# Minibinder interface review: a YCII-related domain-containing protein

The target is a YCII-related domain-containing protein from unclassified Candidatus Bathyarchaeota.

Target sequence: MGFTHYLIFGDAKKALTMEESKKAWAEYSKALVKNNLKLMGPWGPFGEKEGVAFMLEGTIKNFESYINSEAWQKCPIINTRTISLWKMPFS

Starting binder sequence: LSFDFEEAEAVFHFTRADGSSYMVGIKDDFAYVKFRGRWKRYRFLPSEVLDENGRPDIDKVHAFVERKLAQ

Co-folded model of the target and the binder:
Amino acid sequence: MGFTHYLIFGDAKKALTMEESKKAWAEYSKALVKNNLKLMGPWGPFGEKEGVAFMLEGTIKNFESYINSEAWQKCPIINTRTISLWKMPFS
Amino acid sequence: LSFDFEEAEAVFHFTRADGSSYMVGIKDDFAYVKFRGRWKRYRFLPSEVLDENGRPDIDKVHAFVERKLAQ
């Protein structure tokens, strides 16, 4: 089974200006590319308990490698929970 | 003990308040948890982890694994 997307929910680490947020997410996106992951989002407000959602595209091996890398340290949100998604066979 | 997340029926990743994180793979009636480079395997009862349709529920999985890690 091939997981391809990771839907991630969490909260902002701290209050940031719009410019600070743009910079933080851009730096994170660059680090993700080095780990073979593509960033989608971020989005909010959200109907869940968390205030931020985003998605990563890549293999489960890319994701596991990423959470053990310096790119993980650049993630702009905390208290994250992640659902892995696989492509349903009819699609 | 090891597990291949590509064999899991569902995979989740959770961060904890101290900044640490772990991955959970669900397969059959086991939750395989990789935390700080080590594997743990926990057998679960369906009501502890699954929703009414028999699919892993992220909130139930989270609560279940946190209870096991606290032991």

All structures and binding changes described here come from a computational model that judges predicted interfaces, and none is measured.

## The binder's first two strands

The first candidate, S20T, performs on par with the starting design in silico. Neither serine nor threonine at this position in the binder's second strand keeps a steady contact with the target, so the added methyl group probably has little to act on. The starting sequence remains the working design.

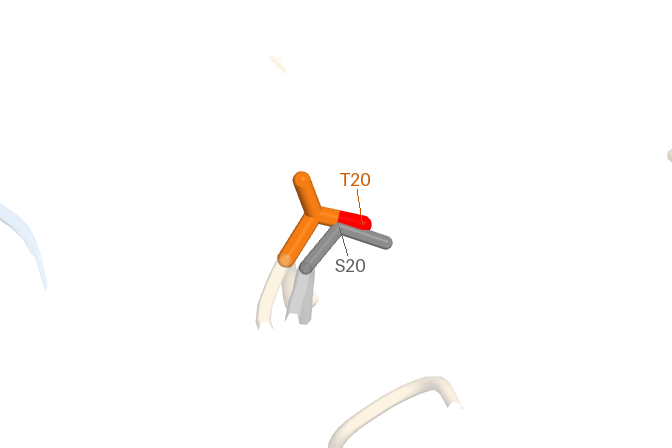
S20T, with no target residue near enough to draw; close-ups show the old side chain in gray, the new one in orange and target residues in blue. The close-ups each come from a single predicted structure, whose polar contacts are dashed; the text counts only contacts that most of the models share.

M23Q underperforms by a wide margin in silico. Binder Met23, also in the second strand, lies against Ile60, Phe63, Glu64 and Ile67 on a target helix. With glutamine, the model cannot place the binder reliably. The two side chains have similar reach, so the likely problem is a polar amide set against a mostly hydrophobic patch.

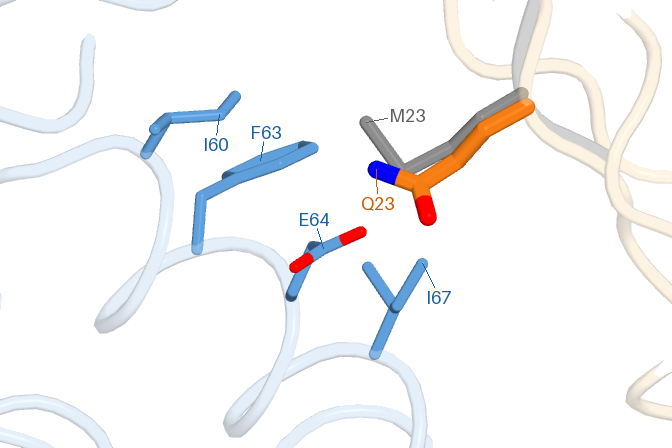
M23Q with target Ile60, Phe63, Glu64 and Ile67.

In the binder's first strand, F14M underperforms in silico. Phe14 rests against target Arg81, and the methionine version yields no dependable complex. A flat aromatic ring may support the long arginine side chain better than a flexible thioether does.

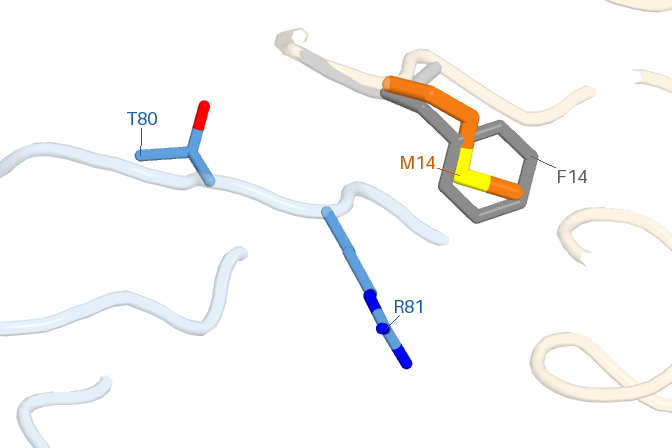
F14M beside target Thr80 and Arg81.

Next door, H13Y heavily underperforms the working design in silico. Binder His13 sits among target Phe63, Ile67, Trp72 and Thr82, while its backbone hydrogen-bonds with that of Thr82, pairing a binder strand with a target strand. Tyrosine leaves the binding arrangement uncertain, perhaps because its longer ring does not fit the space.

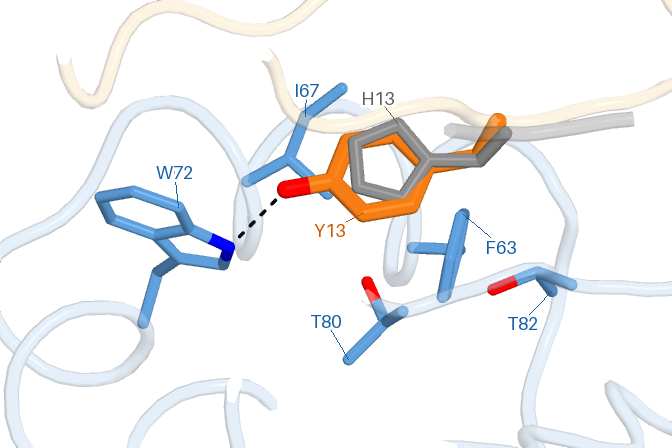
H13Y among target Phe63, Ile67, Trp72, Thr80 and Thr82.

## Around target Arg81, Phe3 and Phe63

The candidate carrying I58F underperforms in silico. Ile58, in the binder's helix, makes side-chain contact with Arg81 and Ile83 on the target strand. No trustworthy placement emerges with phenylalanine. Since both residues are hydrophobic, size and shape are the more plausible cause.

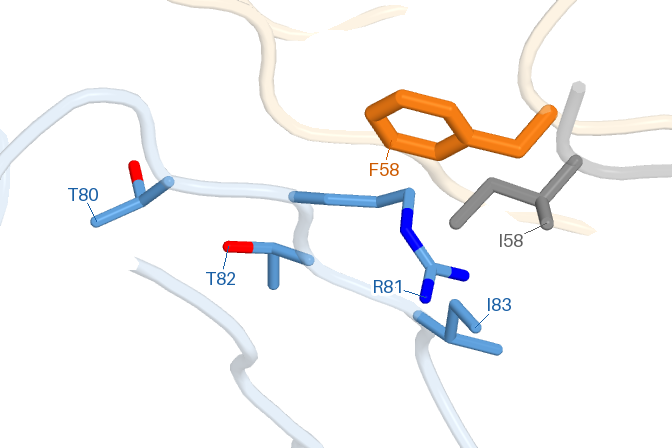
I58F beside target Thr80, Arg81, Thr82 and Ile83.

A8V also underperforms in silico. Ala8, in a binder loop, only grazes target Phe3, and with valine the predicted complex becomes unreliable. So light a contact does not explain the loss, though the loop may have trouble accommodating a branched residue.

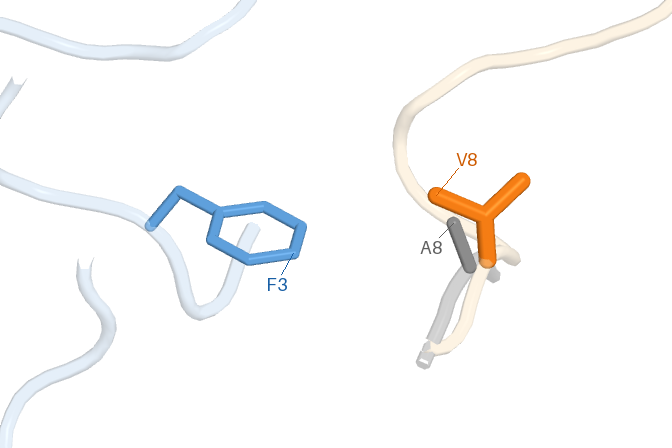
A8V next to target Phe3.

With H13T, the binder roughly matches the working design in silico. Threonine keeps the backbone pairing with target Thr82 and the contact with Phe63, but gives up side-chain contact with Ile67, Trp72 and Thr82. Binder Ser21 gains a hydrogen bond to target Trp72, while binder Thr15 loses touch with that residue. The histidine ring thus appears dispensable, although replacing it brings no advantage and His13 stays.

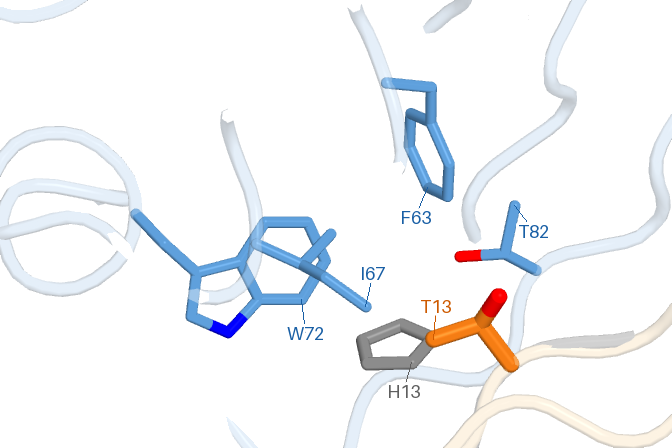
H13T with target Phe63, Ile67, Trp72 and Thr82.

H62Q outperforms the working design in silico by a large margin. His62, in the binder's helix, has no lasting target contact, whereas glutamine hydrogen-bonds to target Arg81. Its flexible side chain ends in an amide oxygen well suited to accepting a hydrogen bond from arginine. This probably reinforces a site already engaged by binder Phe14, Ile58 and the Asp59 salt bridge. The Gln62 candidate becomes the working design.

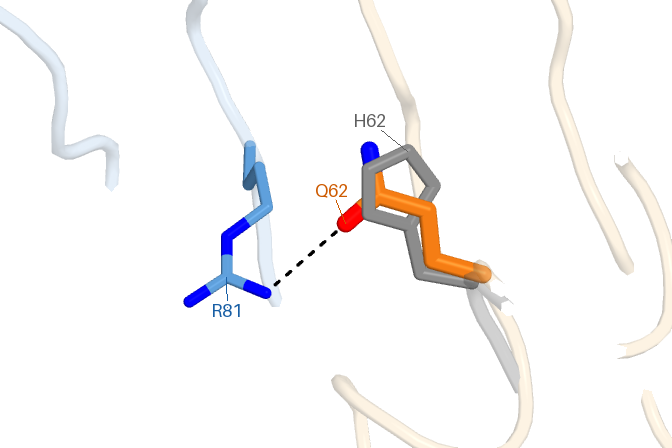
H62Q beside target Arg81.

A8V, now made alongside Gln62, underperforms sharply in silico. This time the complex can be examined, and binder Val8 presses against target Phe3, which alanine only brushes. The fuller contact does not account for the result. With valine faring poorly in both backgrounds, a cost to the loop's shape is a reasonable guess.

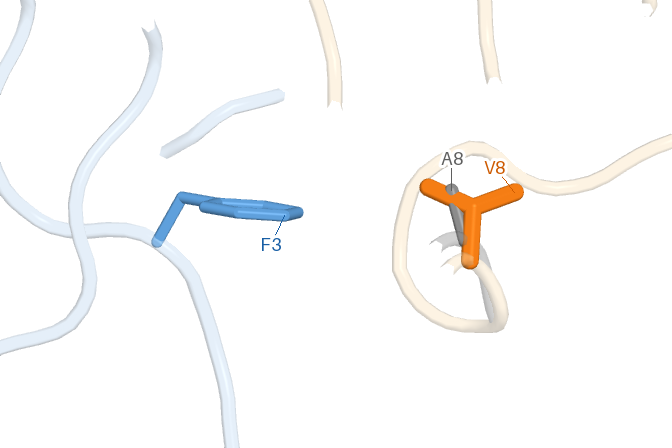
A8V in the Gln62 design, with target Phe3.

## The paired strands and the adjoining binder helix

In silico, V11D underperforms severely. Binder Val11 touches target Phe3 and forms backbone hydrogen bonds with target Ser84, at one end of the strand pairing. With aspartate, the model finds no convincing way to dock the binder. Aspartate puts a charge beside an aromatic ring and is a poor strand former, and either property could contribute.

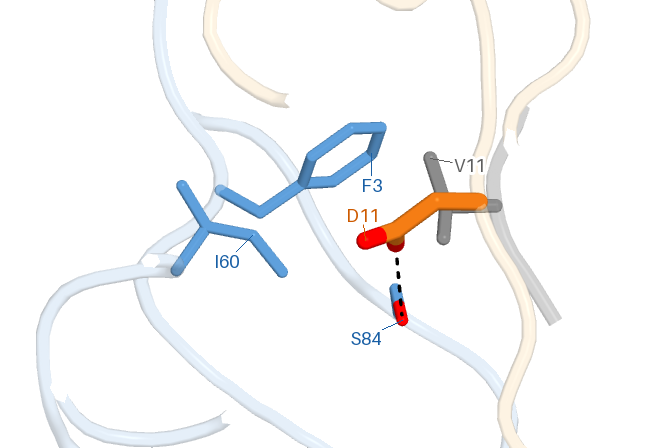
V11D with target Phe3, Ile60 and Ser84.

The I58R candidate underperforms greatly in silico. Binder Ile58's contacts with target Arg81 and Ile83 give way to an unresolved binding arrangement. Arginine would bring a positive charge close to Arg81 and a polar tip close to Ile83. Taken with the phenylalanine result, this suggests the position suits a compact aliphatic side chain.

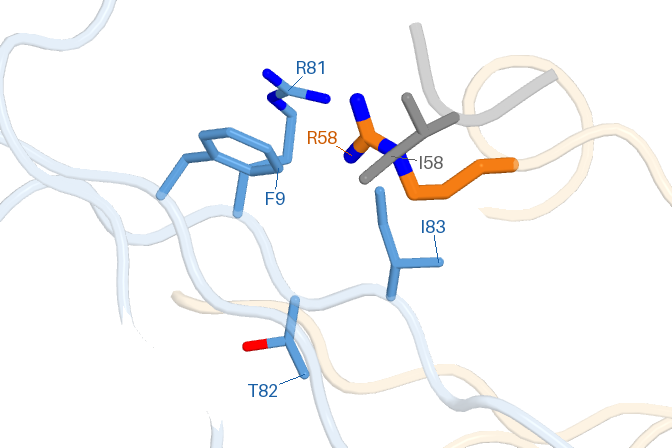
I58R among target Phe9, Arg81, Thr82 and Ile83.

H13W substantially underperforms in silico. Tryptophan retains the histidine's contacts with target Phe63, Ile67 and Trp72, along with the backbone pairing, and adds side-chain contact with Tyr66 and Thr82. Elsewhere, binder Met23 loses target Ile60, and binder Lys34 loses its salt bridge to target Glu64. The bulky ring may be nudging the binder away from the target helix. A size limit here would fit tyrosine's result as well as the tolerance for threonine.

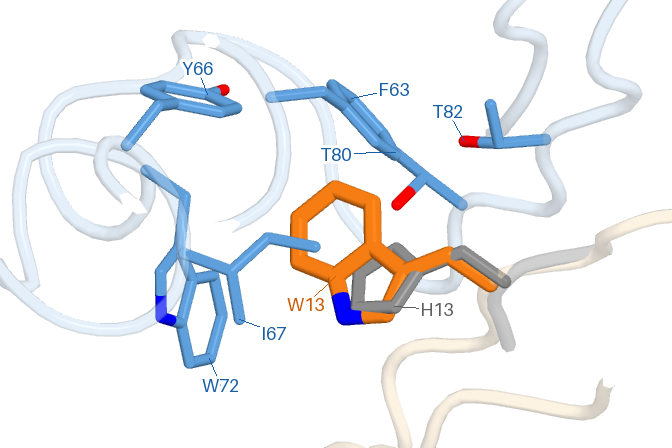
H13W among target Phe63, Tyr66, Ile67, Trp72, Thr80 and Thr82.

Back in the binder's helix, Q62L underperforms by a large margin in silico. Leucine cannot make glutamine's hydrogen bond to target Arg81 and hardly meets that residue. Binder His13 gains contact with target Thr82, and binder Thr15 hydrogen-bonds to the backbone of target Asn79, but these additions evidently do not compensate.

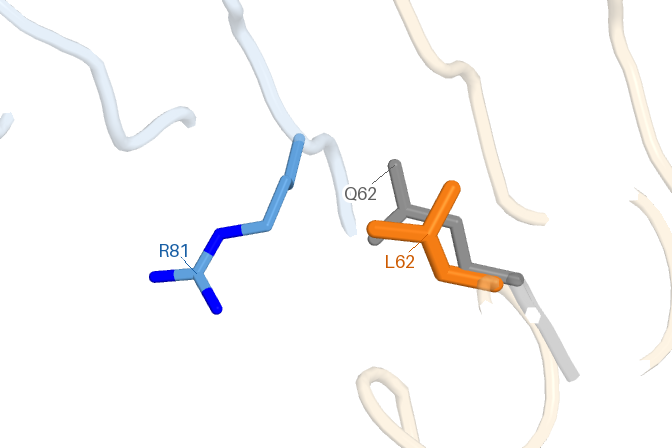
Q62L beside target Arg81.

Q62Y underperforms in silico too, though less steeply. Binder Tyr62 loses the hydrogen bond to target Arg81 and holds no steady target contact, while binder His13 again picks up target Thr82. Histidine and tyrosine can both form hydrogen bonds, yet neither engages the arginine. Glutamine's advantage therefore seems to depend on reach and flexibility as well as polarity.

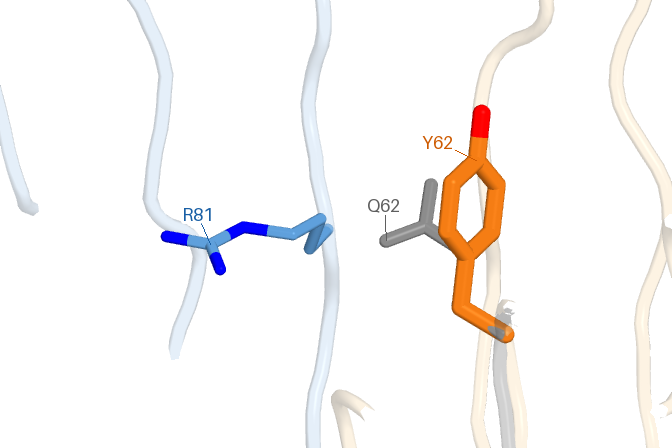
Q62Y beside target Arg81.

V11L comes out about level with the working design in silico. Leucine preserves the contact with target Phe3 and the backbone bonds to Ser84, and adds side-chain contact with Ile60 and Ser84. Binder Ala8 also settles against target Phe3, but binder Met23 loses target Ile60 and Glu64. The gains and losses may simply cancel, and Val11 is retained.

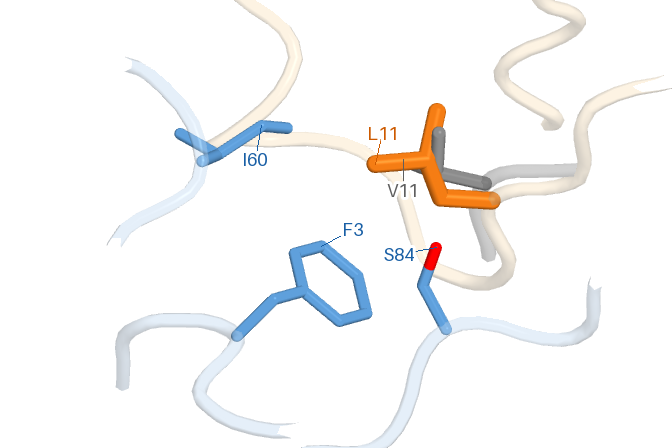
V11L with target Phe3, Ile60 and Ser84.

## The turn near target Trp72 and Asn79

T15S outperforms the working design in silico. Binder Thr15 lies against Asn79 and Thr80 in a target loop and hydrogen-bonds to Thr80 through both backbone and side chain. Serine keeps those bonds, adds one to the Thr80 backbone and shifts its packing to target Trp72.

Nearby, the backbones of binder Ala17 and Gly19 gain hydrogen bonds to target Asn79 and Trp72, respectively, and binder Gln62 now nestles against target Arg81. Dropping the methyl group while keeping the hydroxyl plausibly lets the turn between the binder's strands sit closer. Ser15 joins Gln62 in the working design.

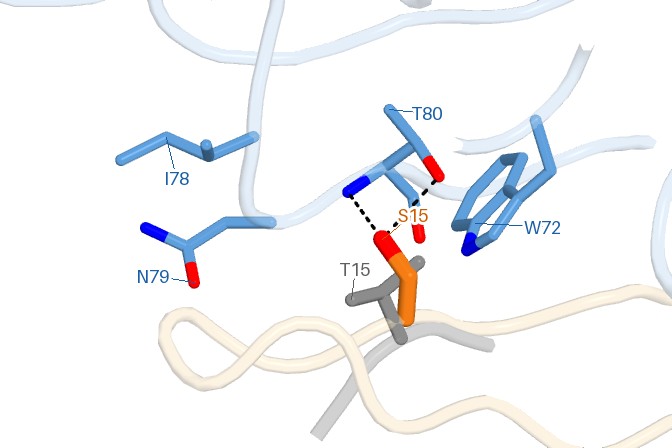
T15S with target Trp72, Ile78, Asn79 and Thr80.

Within that turn, A17L underperforms in silico. Binder Ala17 offers a backbone hydrogen bond to target Asn79, and leucine replaces it with side-chain contact. A hydrophobic group against polar asparagine looks like a poor exchange for that bond.

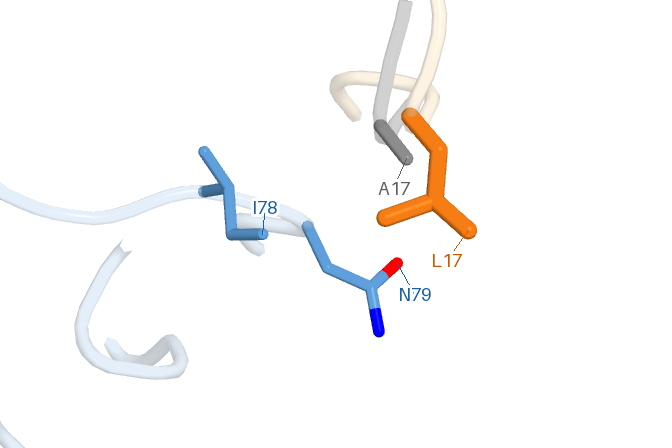
A17L next to target Ile78 and Asn79.

The G19I candidate likewise underperforms in silico. Binder Gly19's backbone hydrogen bond to target Trp72 disappears, isoleucine finds no steady partner, and binder Gln62 no longer rests against target Arg81. Glycine can adopt backbone angles that strain a branched residue, so the change may distort the turn.

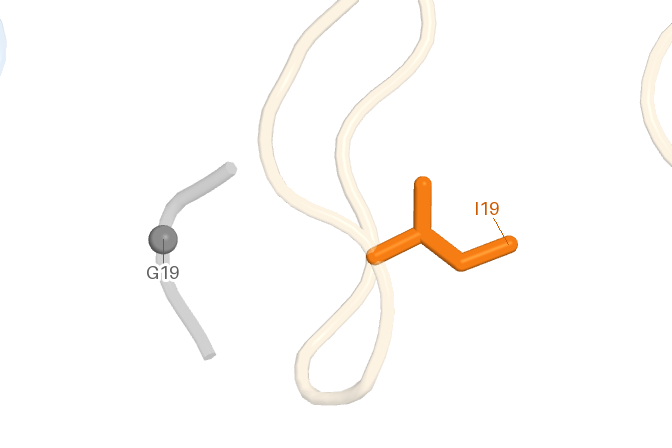
G19I, with the old binder laid onto the new pose and no target residue near enough to draw.

## The start of the binder's first strand

E9D makes no appreciable difference in silico. Binder Glu9 just skims target Phe3, and the shorter aspartate has no stable target contact. The charge is preserved and the lost contact is marginal, which probably explains the tie. Glu9 stays.

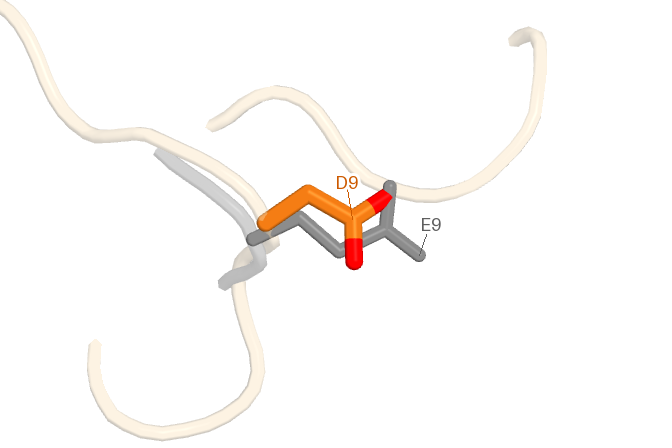
E9D, with no target residue near enough to draw.

## What this target wants from a binder

The best design overall combines H62Q and T15S. It far outperforms the starting design in silico, and its interface is predicted with confidence.

Final binder sequence: LSFDFEEAEAVFHFSRADGSSYMVGIKDDFAYVKFRGRWKRYRFLPSEVLDENGRPDIDKVQAFVERKLAQ

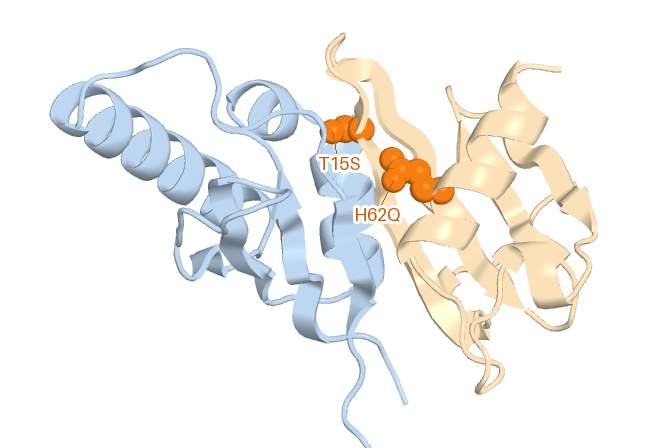
The whole final complex, with the target in pale blue, the binder in pale orange and the changed side chains, Ser15 and Gln62, as orange spheres.

The predictions favor a binder strand whose positions 11, 13 and 15 pair with the backbones of target Ser84, Thr82 and Thr80. Position 11 suits an aliphatic residue such as valine or leucine, position 13 a modestly sized one such as histidine or threonine, and position 15 a small hydroxyl-bearing serine. Alanine at 17 and glycine at 19 let the turn offer its backbone to target Asn79 and Trp72.

On the target helix, the model prefers hydrophobic binder Met23 across Ile60, Phe63 and Ile67. Binder Phe5, Glu6 and the Lys34 salt bridge to target Glu64 also meet this helix, though no candidate changes them.

Around target Arg81, the predictions favor aromatic Phe14, compact Ile58 and flexible, polar Gln62 on the binder, alongside the untested Asp59 salt bridge. In the final model, Gln62 lies against the arginine without a clear hydrogen bond, so its predicted benefit may not rest on that bond alone.

The computed results argue against large aromatics at binder positions 13 and 58, an acid at 11, a base at 58, an amide at 23, leucine or tyrosine at 62, and bulkier hydrophobic residues at 8, 17 and 19. Here, a larger side chain that touches more of the target tends to bring no predicted gain, and often costs contacts the binder already has.